Target, a Roadblock/LAMTOR2 domain-containing protein from Thalassiosirophycidae (possibly a single domain of it): MNAATEVDTAVDPAVTAVASSSTPPTNAELEDTVKRITSHKGVEGVIVMDRRGAVLKSTLSDDQTRAHAGVLADLTARAAQIAQLLNPEDELTYLRMYSKQREVMISPDKDYLLVVMQNSSPSGSGS

Starting binder, a nanobody (VHH): QVQLQESGGGLVQAGGSLRLSCAKSGRTFSLFVVGWFRQAPGKEREFVAAIGLFSGRTNYADSVKGRFTILRDKGMNTAYLQMNSLEPEDTAVYYCAASLLPHPGGGGYDFWGQGTQVTVSS

A model of the two together, with the target as the first chain:
């Protein structure tokens, strides 16, 4: 069923306008999201960016944000490619990287990425 | 911002069944966990069940195991709670809650619904 994707530019403009380009998150929505996430124990950083690494909001310093954004966007693009190798209709929904010192979680939205950096030793909860 | 709204509550006889749904409106990033909580009059709010929306992993309070089932609604990025073999002790306001993180831990859930009343008569 690939005919619809190959003719998406010829399809009803209203459908296209709803899905792809209409509204980035507002600044208020971004601030609320970041505030809720930073209230979680162990959260050390939050970045919201587009799929190419252009930053909309970050809790990190400008230098750290710049160092992370492009690399994490590239990582996410490669992970999404891997998901589609097994099934072209598949879609990356969530990426999690655990290292000795921290966890990086990347939650792709349609056009945006939510990146959360957490301490890998949050106090004692087992889950 | 995101609003959660429960539905499906009501009055039911002991031994009966209800299905609670959690509707999401507003824009947000994908939810990772949906949980159900309940609060009876004069008591503290208590955990009932939770499900990871991507993993499918479930967790239940001991008091509802075997009677309640939490199920994903992948298309709506939410969950619903099937409650069977209801007992008068299940009478409470039931709340859905959701998290943007896979481990809602000490930070808790990010969004809460307004609640729906479930009343189980003997």
């Amino acid at each position: 069923m690939n005919a619809a994707t190959e003719v998406d530019t010829a399809v009803d403009p209203a459908v296209t306008a709803v899905a792809s380009s209409s509204t980035p998150p507002t600044n208020a929505e971004l601030e609320d999201t970041v505030k809720r996430i930073t209230s979680h124990k162990g959260v050390e950083g939050v970045i919201v960016m587009d799929r190419r690494g252009a930053v909309l909001k970050s809790t990190l310093s400008d230098d750290q944000t710049r160092a992370h954004a492009g690399v994490l966007a590239d990582l996410t693009a490669r992970a999404a490619q891997i998901a589609q190798l097994l099934n072209p209709e598949d879609e990356l929904t969530y990426l999690r990287m655990y290292s000795k010192q921290r966890e990086v979680m990347i939650s792709p939205d349609k056009d945006y990425l939510l990146v959360v950096m957490q301490n890998s030793s949050p106090s004692g909860s087992g889950s | 911002q995101v609003q959660l709204q429960e539905s499906g509550g009501g009055l039911v006889q002991a031994g009966g069944s209800l299905r609670l749904s959690c509707a999401k409106s507003g824009r947000t990033f994908s939810l990772f966990v949906v949980g159900w909580f309940r609060q009876a009059p004069g008591k503290e709010r208590e955990f009932v069940a939770a499900i990871g929306l991507f993993s499918g992993r479930t967790n239940y309070a001991d008091s509802v195991k075997g009677r309640f089932t939490i199920l994903r609604d992948k298309g709506m990025n939410t969950a619903y709670l099937q409650m069977n073999s209801l007992e008068p002790e299940d009478t409470a306001v039931y709340y859905c809650a959701a998290s943007l993180l896979p481990h809602p831990g000490g930070g808790g859930y990010d969004f809460w619904g307004q609640g729906t009343q479930v009343t189980v008569s003997s």

The site spans a helical stretch of the target (Glu29 to Ile37), neighbouring strands (including Val48, Arg96, Met105, Asp109 and Leu114) and loops carrying Pro24, His40, Thr93 and Tyr94. The nanobody meets it mainly through its CDR1 and CDR3 loops. Residues are numbered sequentially along each chain, without an antibody numbering scheme.

All structures and binding effects here are computed, not measured in a laboratory. Each step makes one or more swaps in the template, the best design so far, and is compared with it.

## Step 1: position 30

For this binder, p.Ser30Lys predicts far better binding. In CDR1, Ser30 only grazes the target's Ser107 and Pro108. As the pose shifts, Lys30 hydrogen-bonds to the backbone of target Thr93 and Pro108, and its own backbone bonds to target Asp109. Lysine's long reach and terminal amine probably suit these backbone oxygens. The variant becomes the template.

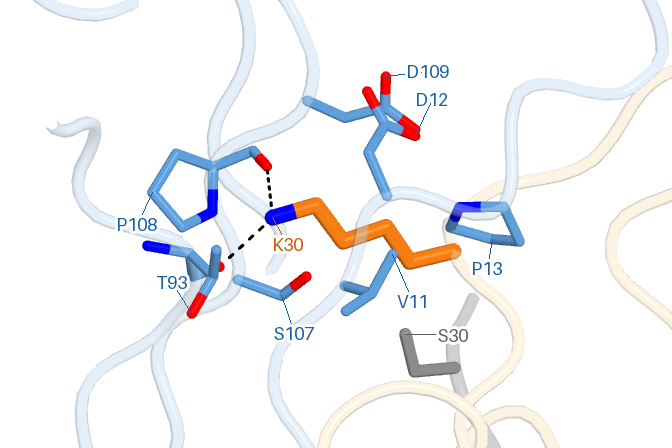
p.Ser30Lys near Thr93, Pro108 and Asp109, with the old side chain gray, the new one orange and target residues blue. Dashes in these pictures mark polar contacts in a single prediction; the discussion ignores those that don't recur across predictions.

## Step 2: position 32

Introduced into the template, p.Phe32Leu is a predicted improvement. In CDR1, Phe32 lies against the target's Tyr94, Met105 and Ser107; leucine keeps only Tyr94. The pose shifts and binder Lys30 settles against target Asp109, so a smaller hydrophobic group may let the loop seat better. Leu32 is carried forward.

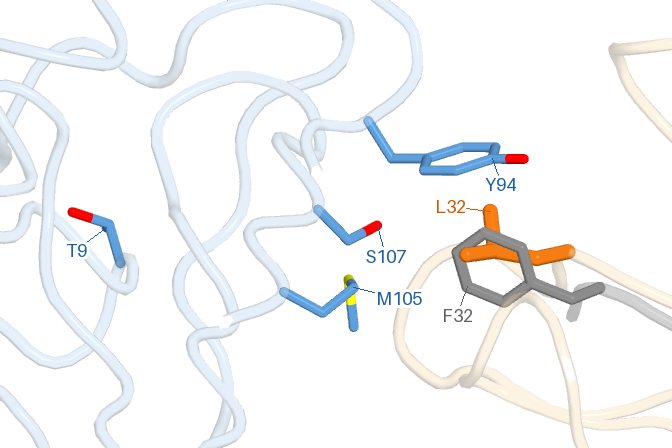
p.Phe32Leu beside target Tyr94, Met105 and Ser107.

## Step 3: position 30

Modelled next is p.Lys30Ser, which appears to impair binding severely. The hydrogen bonds to the target's Thr93, Pro108 and Asp109 vanish, and serine merely brushes target Ser107. This reversal supports the value of lysine's reach, and Lys30 stays.

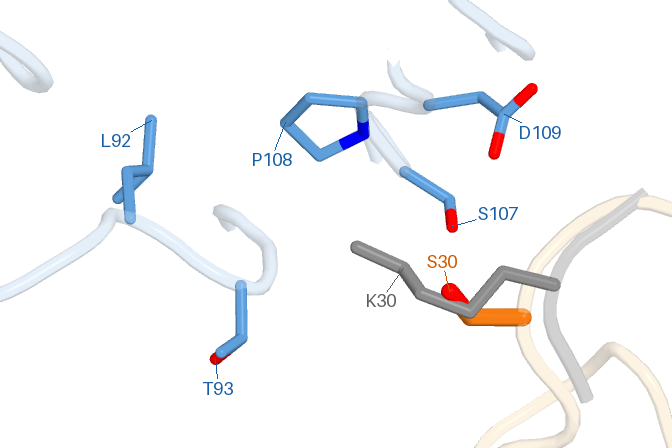
p.Lys30Ser near target Thr93, Pro108 and Asp109.

## Step 4: position 29

With p.Phe29Ile, the binder is expected to bind far worse. Phe29 of CDR1 nestles among the target's Pro25, Leu30, Thr33, Val48 and Leu114, whereas isoleucine, in a shifted pose, scarcely reaches Thr33. Hydrophobicity alone seems insufficient without the ring's size and shape. Phe29 stays.

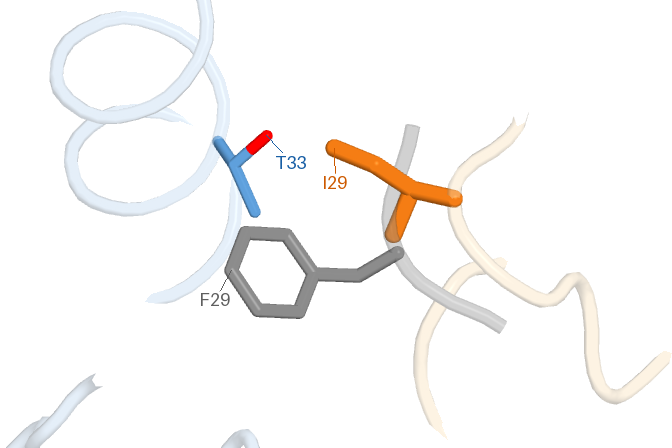
p.Phe29Ile beside target Thr33, with the old binder laid onto the new pose.

## Step 5: position 32

The swap p.Leu32Asn is a predicted setback. Asparagine is close to leucine in size but makes only glancing contact with the target's Tyr94 and Met105. Its polar amide is probably a poorer partner for the tyrosine ring that leucine rests against. The template keeps Leu32.

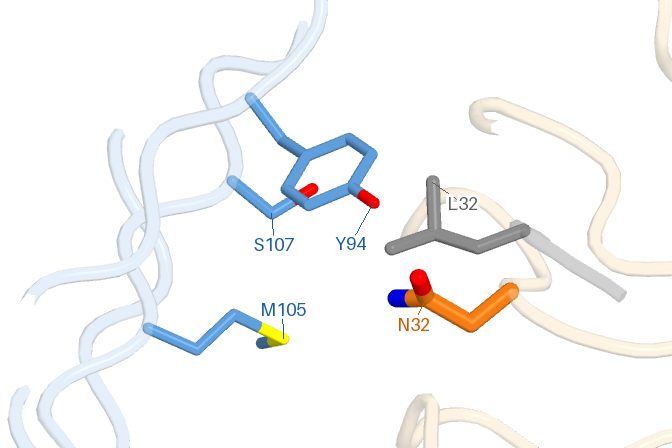
p.Leu32Asn beside target Tyr94 and Met105.

## Step 6: position 100

In the model, p.Leu100Val appears to weaken binding. In CDR3, valine retains leucine's contact with the target's Ile37 and adds Leu114. However, the pose shifts, and binder Arg27 loses its hydrogen bonds to the backbone of target Thr23 and Pro24. The shorter side chain may gain local contact at the expense of fit elsewhere. Leu100 stays.

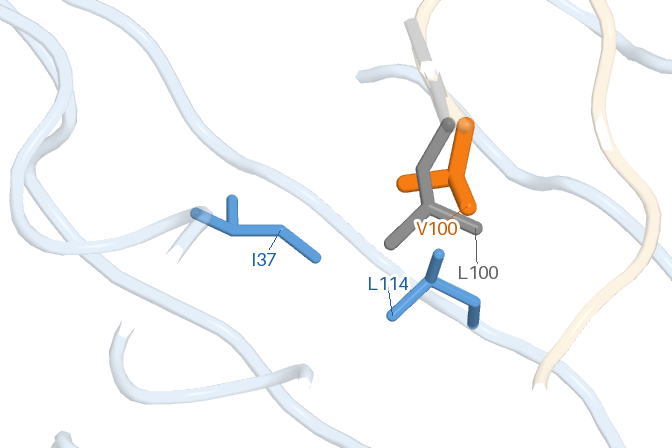
p.Leu100Val near target Ile37 and Leu114, with the old binder laid onto the new pose.

## Step 7: position 100

Carrying p.Leu100Gln, the binder is predicted to bind worse. Glutamine skims several target residues without reproducing leucine's packing against Ile37, and the backbone of binder Asp110 loses its bond to target Arg36. An amide seems ill suited to this largely nonpolar spot, and the template is unchanged.

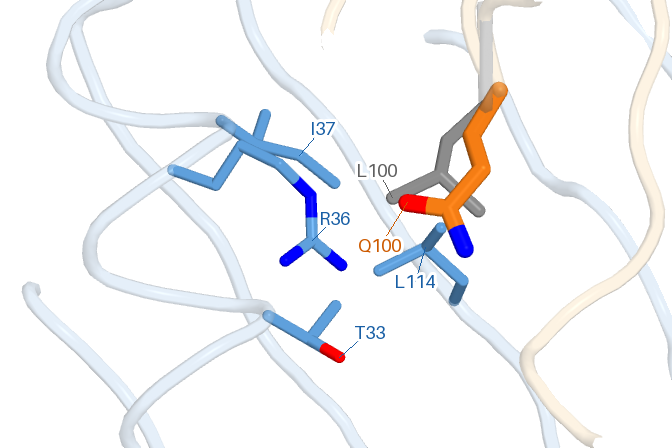
p.Leu100Gln among target Thr33, Arg36, Ile37 and Leu114.

## Step 8: position 30

Introducing p.Lys30Ala is a large setback for predicted binding. Like serine, alanine hardly reaches the target's Ser107 and loses all of lysine's hydrogen bonds, and the pose shifts. Both short replacements point to a need for a long hydrogen-bond donor. Lys30 remains.

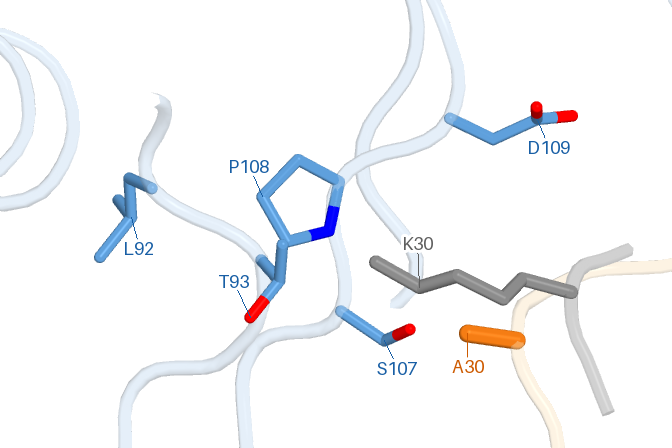
p.Lys30Ala near target Thr93, Pro108 and Asp109.

## Step 9: positions 29 and 109

Modelled together, p.Phe29Gln/p.Tyr109Asn appear to impair binding greatly. The variant has no reliable pose, so its contacts cannot be read. Binder Phe29 fills a hydrophobic pocket in the template, while binder Tyr109, in CDR3, only grazes target His40. Losing Phe29 is the likelier cause, though the pair cannot establish that. Neither swap is kept.

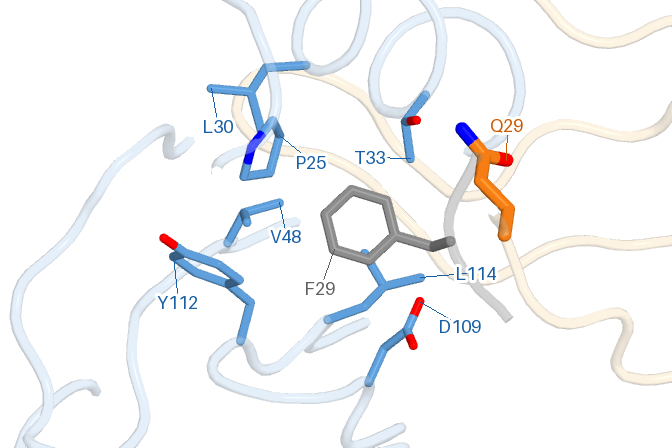
p.Phe29Gln near target Leu30, Val48 and Leu114, with the variant laid onto the earlier design's pose.

## Step 10: position 108

With p.Gly108Leu, the binder is expected to bind about as well as before. Gly108 of CDR3 lightly touches the target's His40, and leucine does little more, brushing His40 and Lys41. There seems to be room here but little to grip. The template keeps glycine.

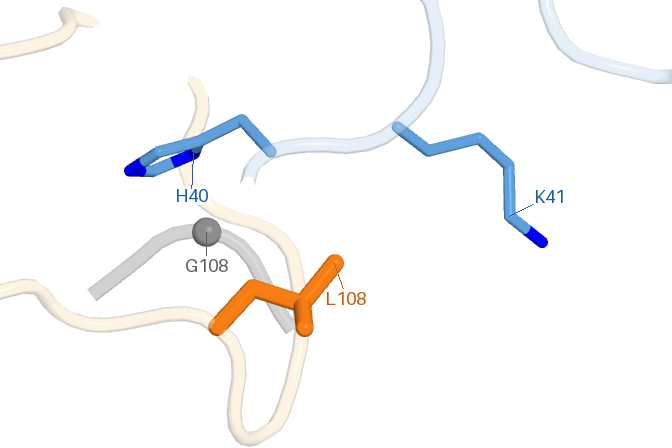
p.Gly108Leu near target His40 and Lys41.

## Step 11: positions 104 and 111

Introduced together, p.Pro104Leu/p.Phe111Trp are a predicted improvement. Both lie in CDR3. Position 104 has no lasting target contact before or after, while Trp111 lies against target Arg36 as phenylalanine does, and binder Leu100 gains target Leu114. A broader ring may suit the arginine, or removing proline may relax the loop; the effects cannot be separated. Both swaps enter the template.

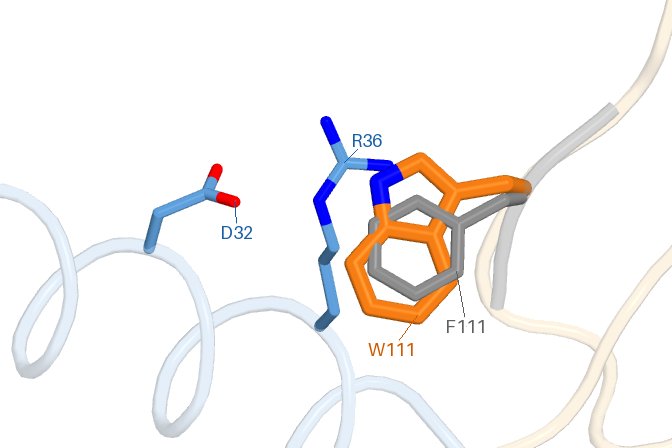
p.Phe111Trp beside target Asp32 and Arg36.

## Step 12: positions 100 and 108

The pair p.Leu100Val/p.Gly108Ser appears, in the model, to impair binding. Valine keeps leucine's contacts with the target's Ile37 and Leu114, while serine rests against target His40 without glycine's backbone hydrogen bond to it. The pose shifts, and binder Arg27 loses its bond to target Pro24. This echoes valine alone in step 6, although serine may contribute. Neither is retained.

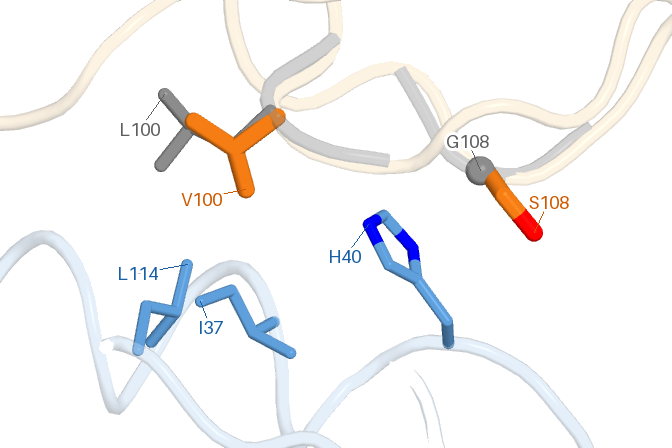
p.Leu100Val/p.Gly108Ser near target Ile37, His40 and Leu114, with the old binder laid onto the new pose.

## Step 13: position 32

For this template, p.Leu32Ala predicts worse binding. Alanine gives up the target's Tyr94 and finds no stable partner. Binder Phe54 reaches Tyr94 in the shifted pose, apparently without compensating. Across the residues tried, a medium-sized hydrophobic side chain seems to fit best, and Leu32 stays.

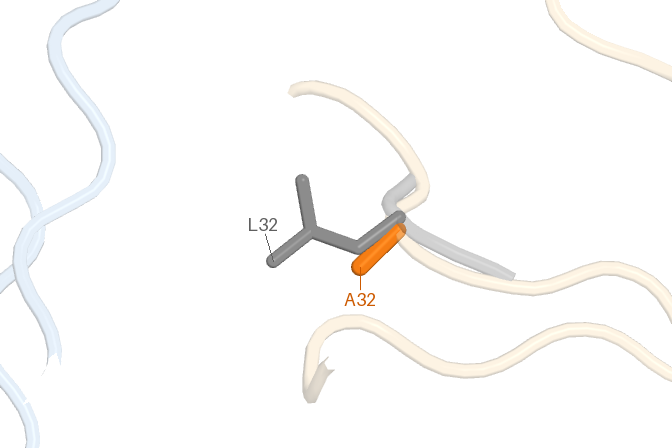
p.Leu32Ala with the old binder laid onto the new pose and no target residue close enough to draw.

## Step 14: position 101

Introduced into CDR3, p.Leu101Gln is predicted to be neutral. Glutamine lies against the target's Val116 just as leucine does, suggesting that this contact tolerates a polar side chain of similar size. The template keeps Leu101.

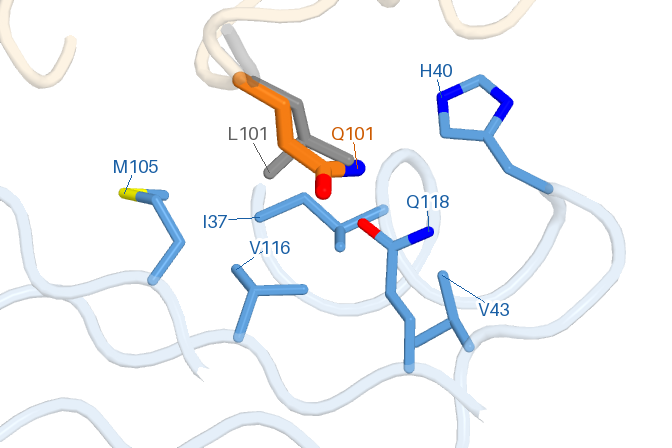
p.Leu101Gln near target Ile37, His40 and Val116.

## Step 15: position 100

Modelled here is p.Leu100Thr, which appears to weaken binding. Threonine keeps the target's Leu114 but loses Ile37. Being shorter and more polar than leucine, it probably bridges the two hydrophobic residues poorly. Leu100 is retained.

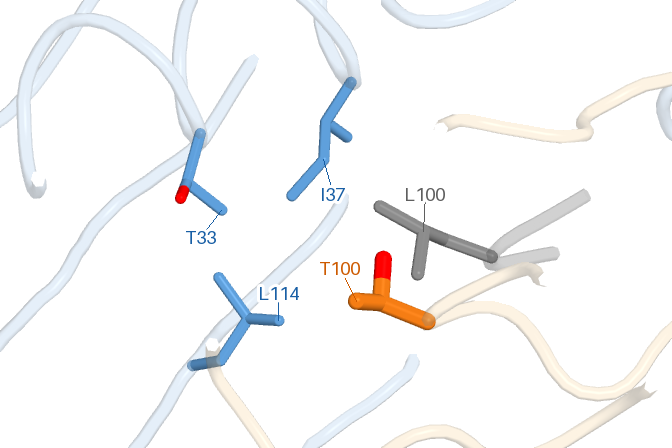
p.Leu100Thr near target Ile37 and Leu114.

## Step 16: positions 28 and 101

With p.Thr28Gln/p.Leu101Phe, the binder is expected to bind far worse. In CDR1, Gln28 turns a faint contact with target Thr33 into a hydrogen bond, and Phe101 adds target Ile37 and His40 to Val116. Yet the pose shifts: binder Arg27 loses its links to target Pro24 and Glu29, and binder His103 its bond to target Arg96. Added bulk may displace the loops, though neither swap can be singled out. Both are dropped.

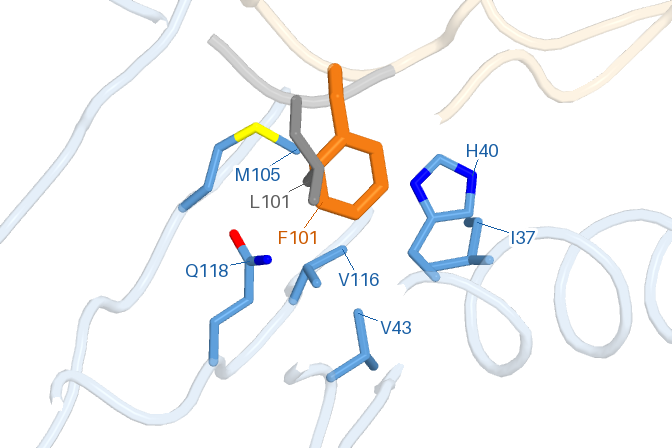
p.Leu101Phe among target Ile37, His40 and Val116.

## Step 17: positions 27 and 29

Together, p.Arg27Leu/p.Phe29Leu are a large predicted setback. In CDR1, Leu27 cannot form arginine's salt bridge with target Glu29 or its bonds to the backbone of target Thr23 and Pro24. Binder Leu29 contacts the target's Pro25, Thr33 and Glu29, but loses Leu30, Val48, Asp109 and Leu114. Either loss could be responsible, and the template stands.

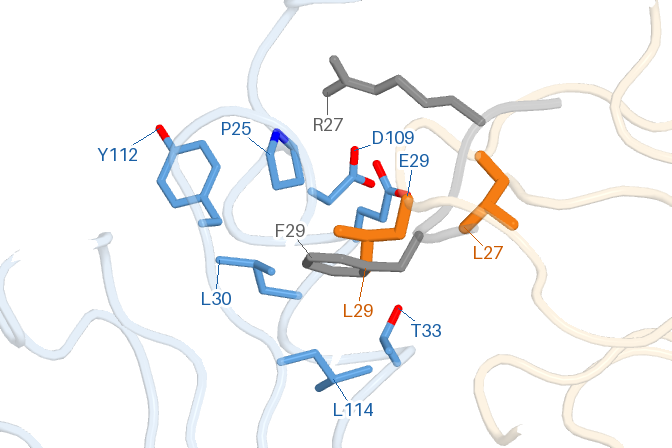
p.Arg27Leu/p.Phe29Leu near target Pro25, Glu29, Thr33 and Leu114.

## Step 18: position 108

In the model, p.Gly108His appears to leave binding about unchanged. Histidine rests against the target's Ser39 and His40 but lacks glycine's backbone hydrogen bond to His40, perhaps an even trade. Gly108 stays.

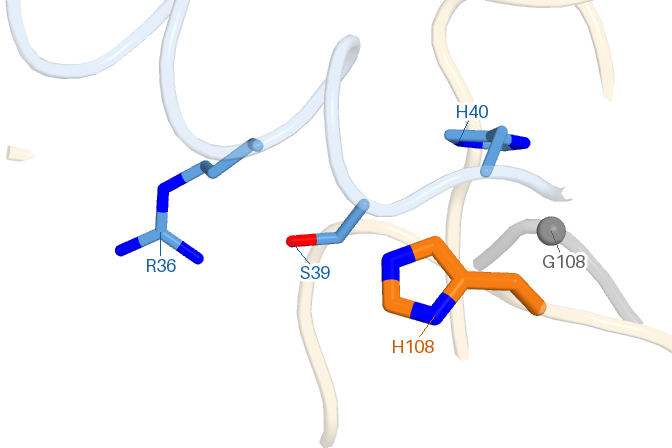
p.Gly108His near target Ser39 and His40, with the old binder laid onto the new pose.

## The resulting design

The best design overall is the template from step 11: QVQLQESGGGLVQAGGSLRLSCAKSGRTFKLLVVGWFRQAPGKEREFVAAIGLFSGRTNYADSVKGRFTILRDKGMNTAYLQMNSLEPEDTAVYYCAASLLPHLGGGGYDWWGQGTQVTVSS

It carries p.Ser30Lys/p.Phe32Leu/p.Pro104Leu/p.Phe111Trp, has a confidently modelled interface, and is predicted to bind far better than the starting nanobody.

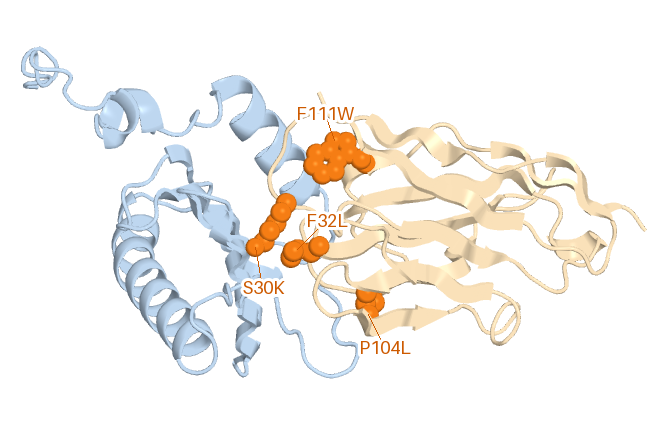
The final complex, with the target pale blue, the binder pale orange and side chains that differ from the start as orange spheres.

In CDR1, the predictions favor an aromatic ring at position 29 for the pocket around target Val48 and Leu114, lysine at 30 to reach the target backbone at Thr93 and Pro108, and leucine at 32 against target Tyr94. Binder Arg27 supplies polar links whose loss often accompanies weaker predicted binding, though it is never changed alone.

In CDR3, they favor leucine at 100, spanning target Ile37 and Leu114, and the pairing of Leu104 with Trp111, whose ring meets target Arg36. Binder His103 and Asp110 hydrogen-bond to target Arg96 and His40 respectively, but are untested. Position 101 tolerates glutamine, and 108 leucine or histidine, without predicted gain.

The predictions argue against removing the ring at binder position 29, shortening 30, or placing small or polar residues at 32 and 100. They also discourage pursuing extra local contacts when these displace the hydrogen bonds elsewhere in the interface.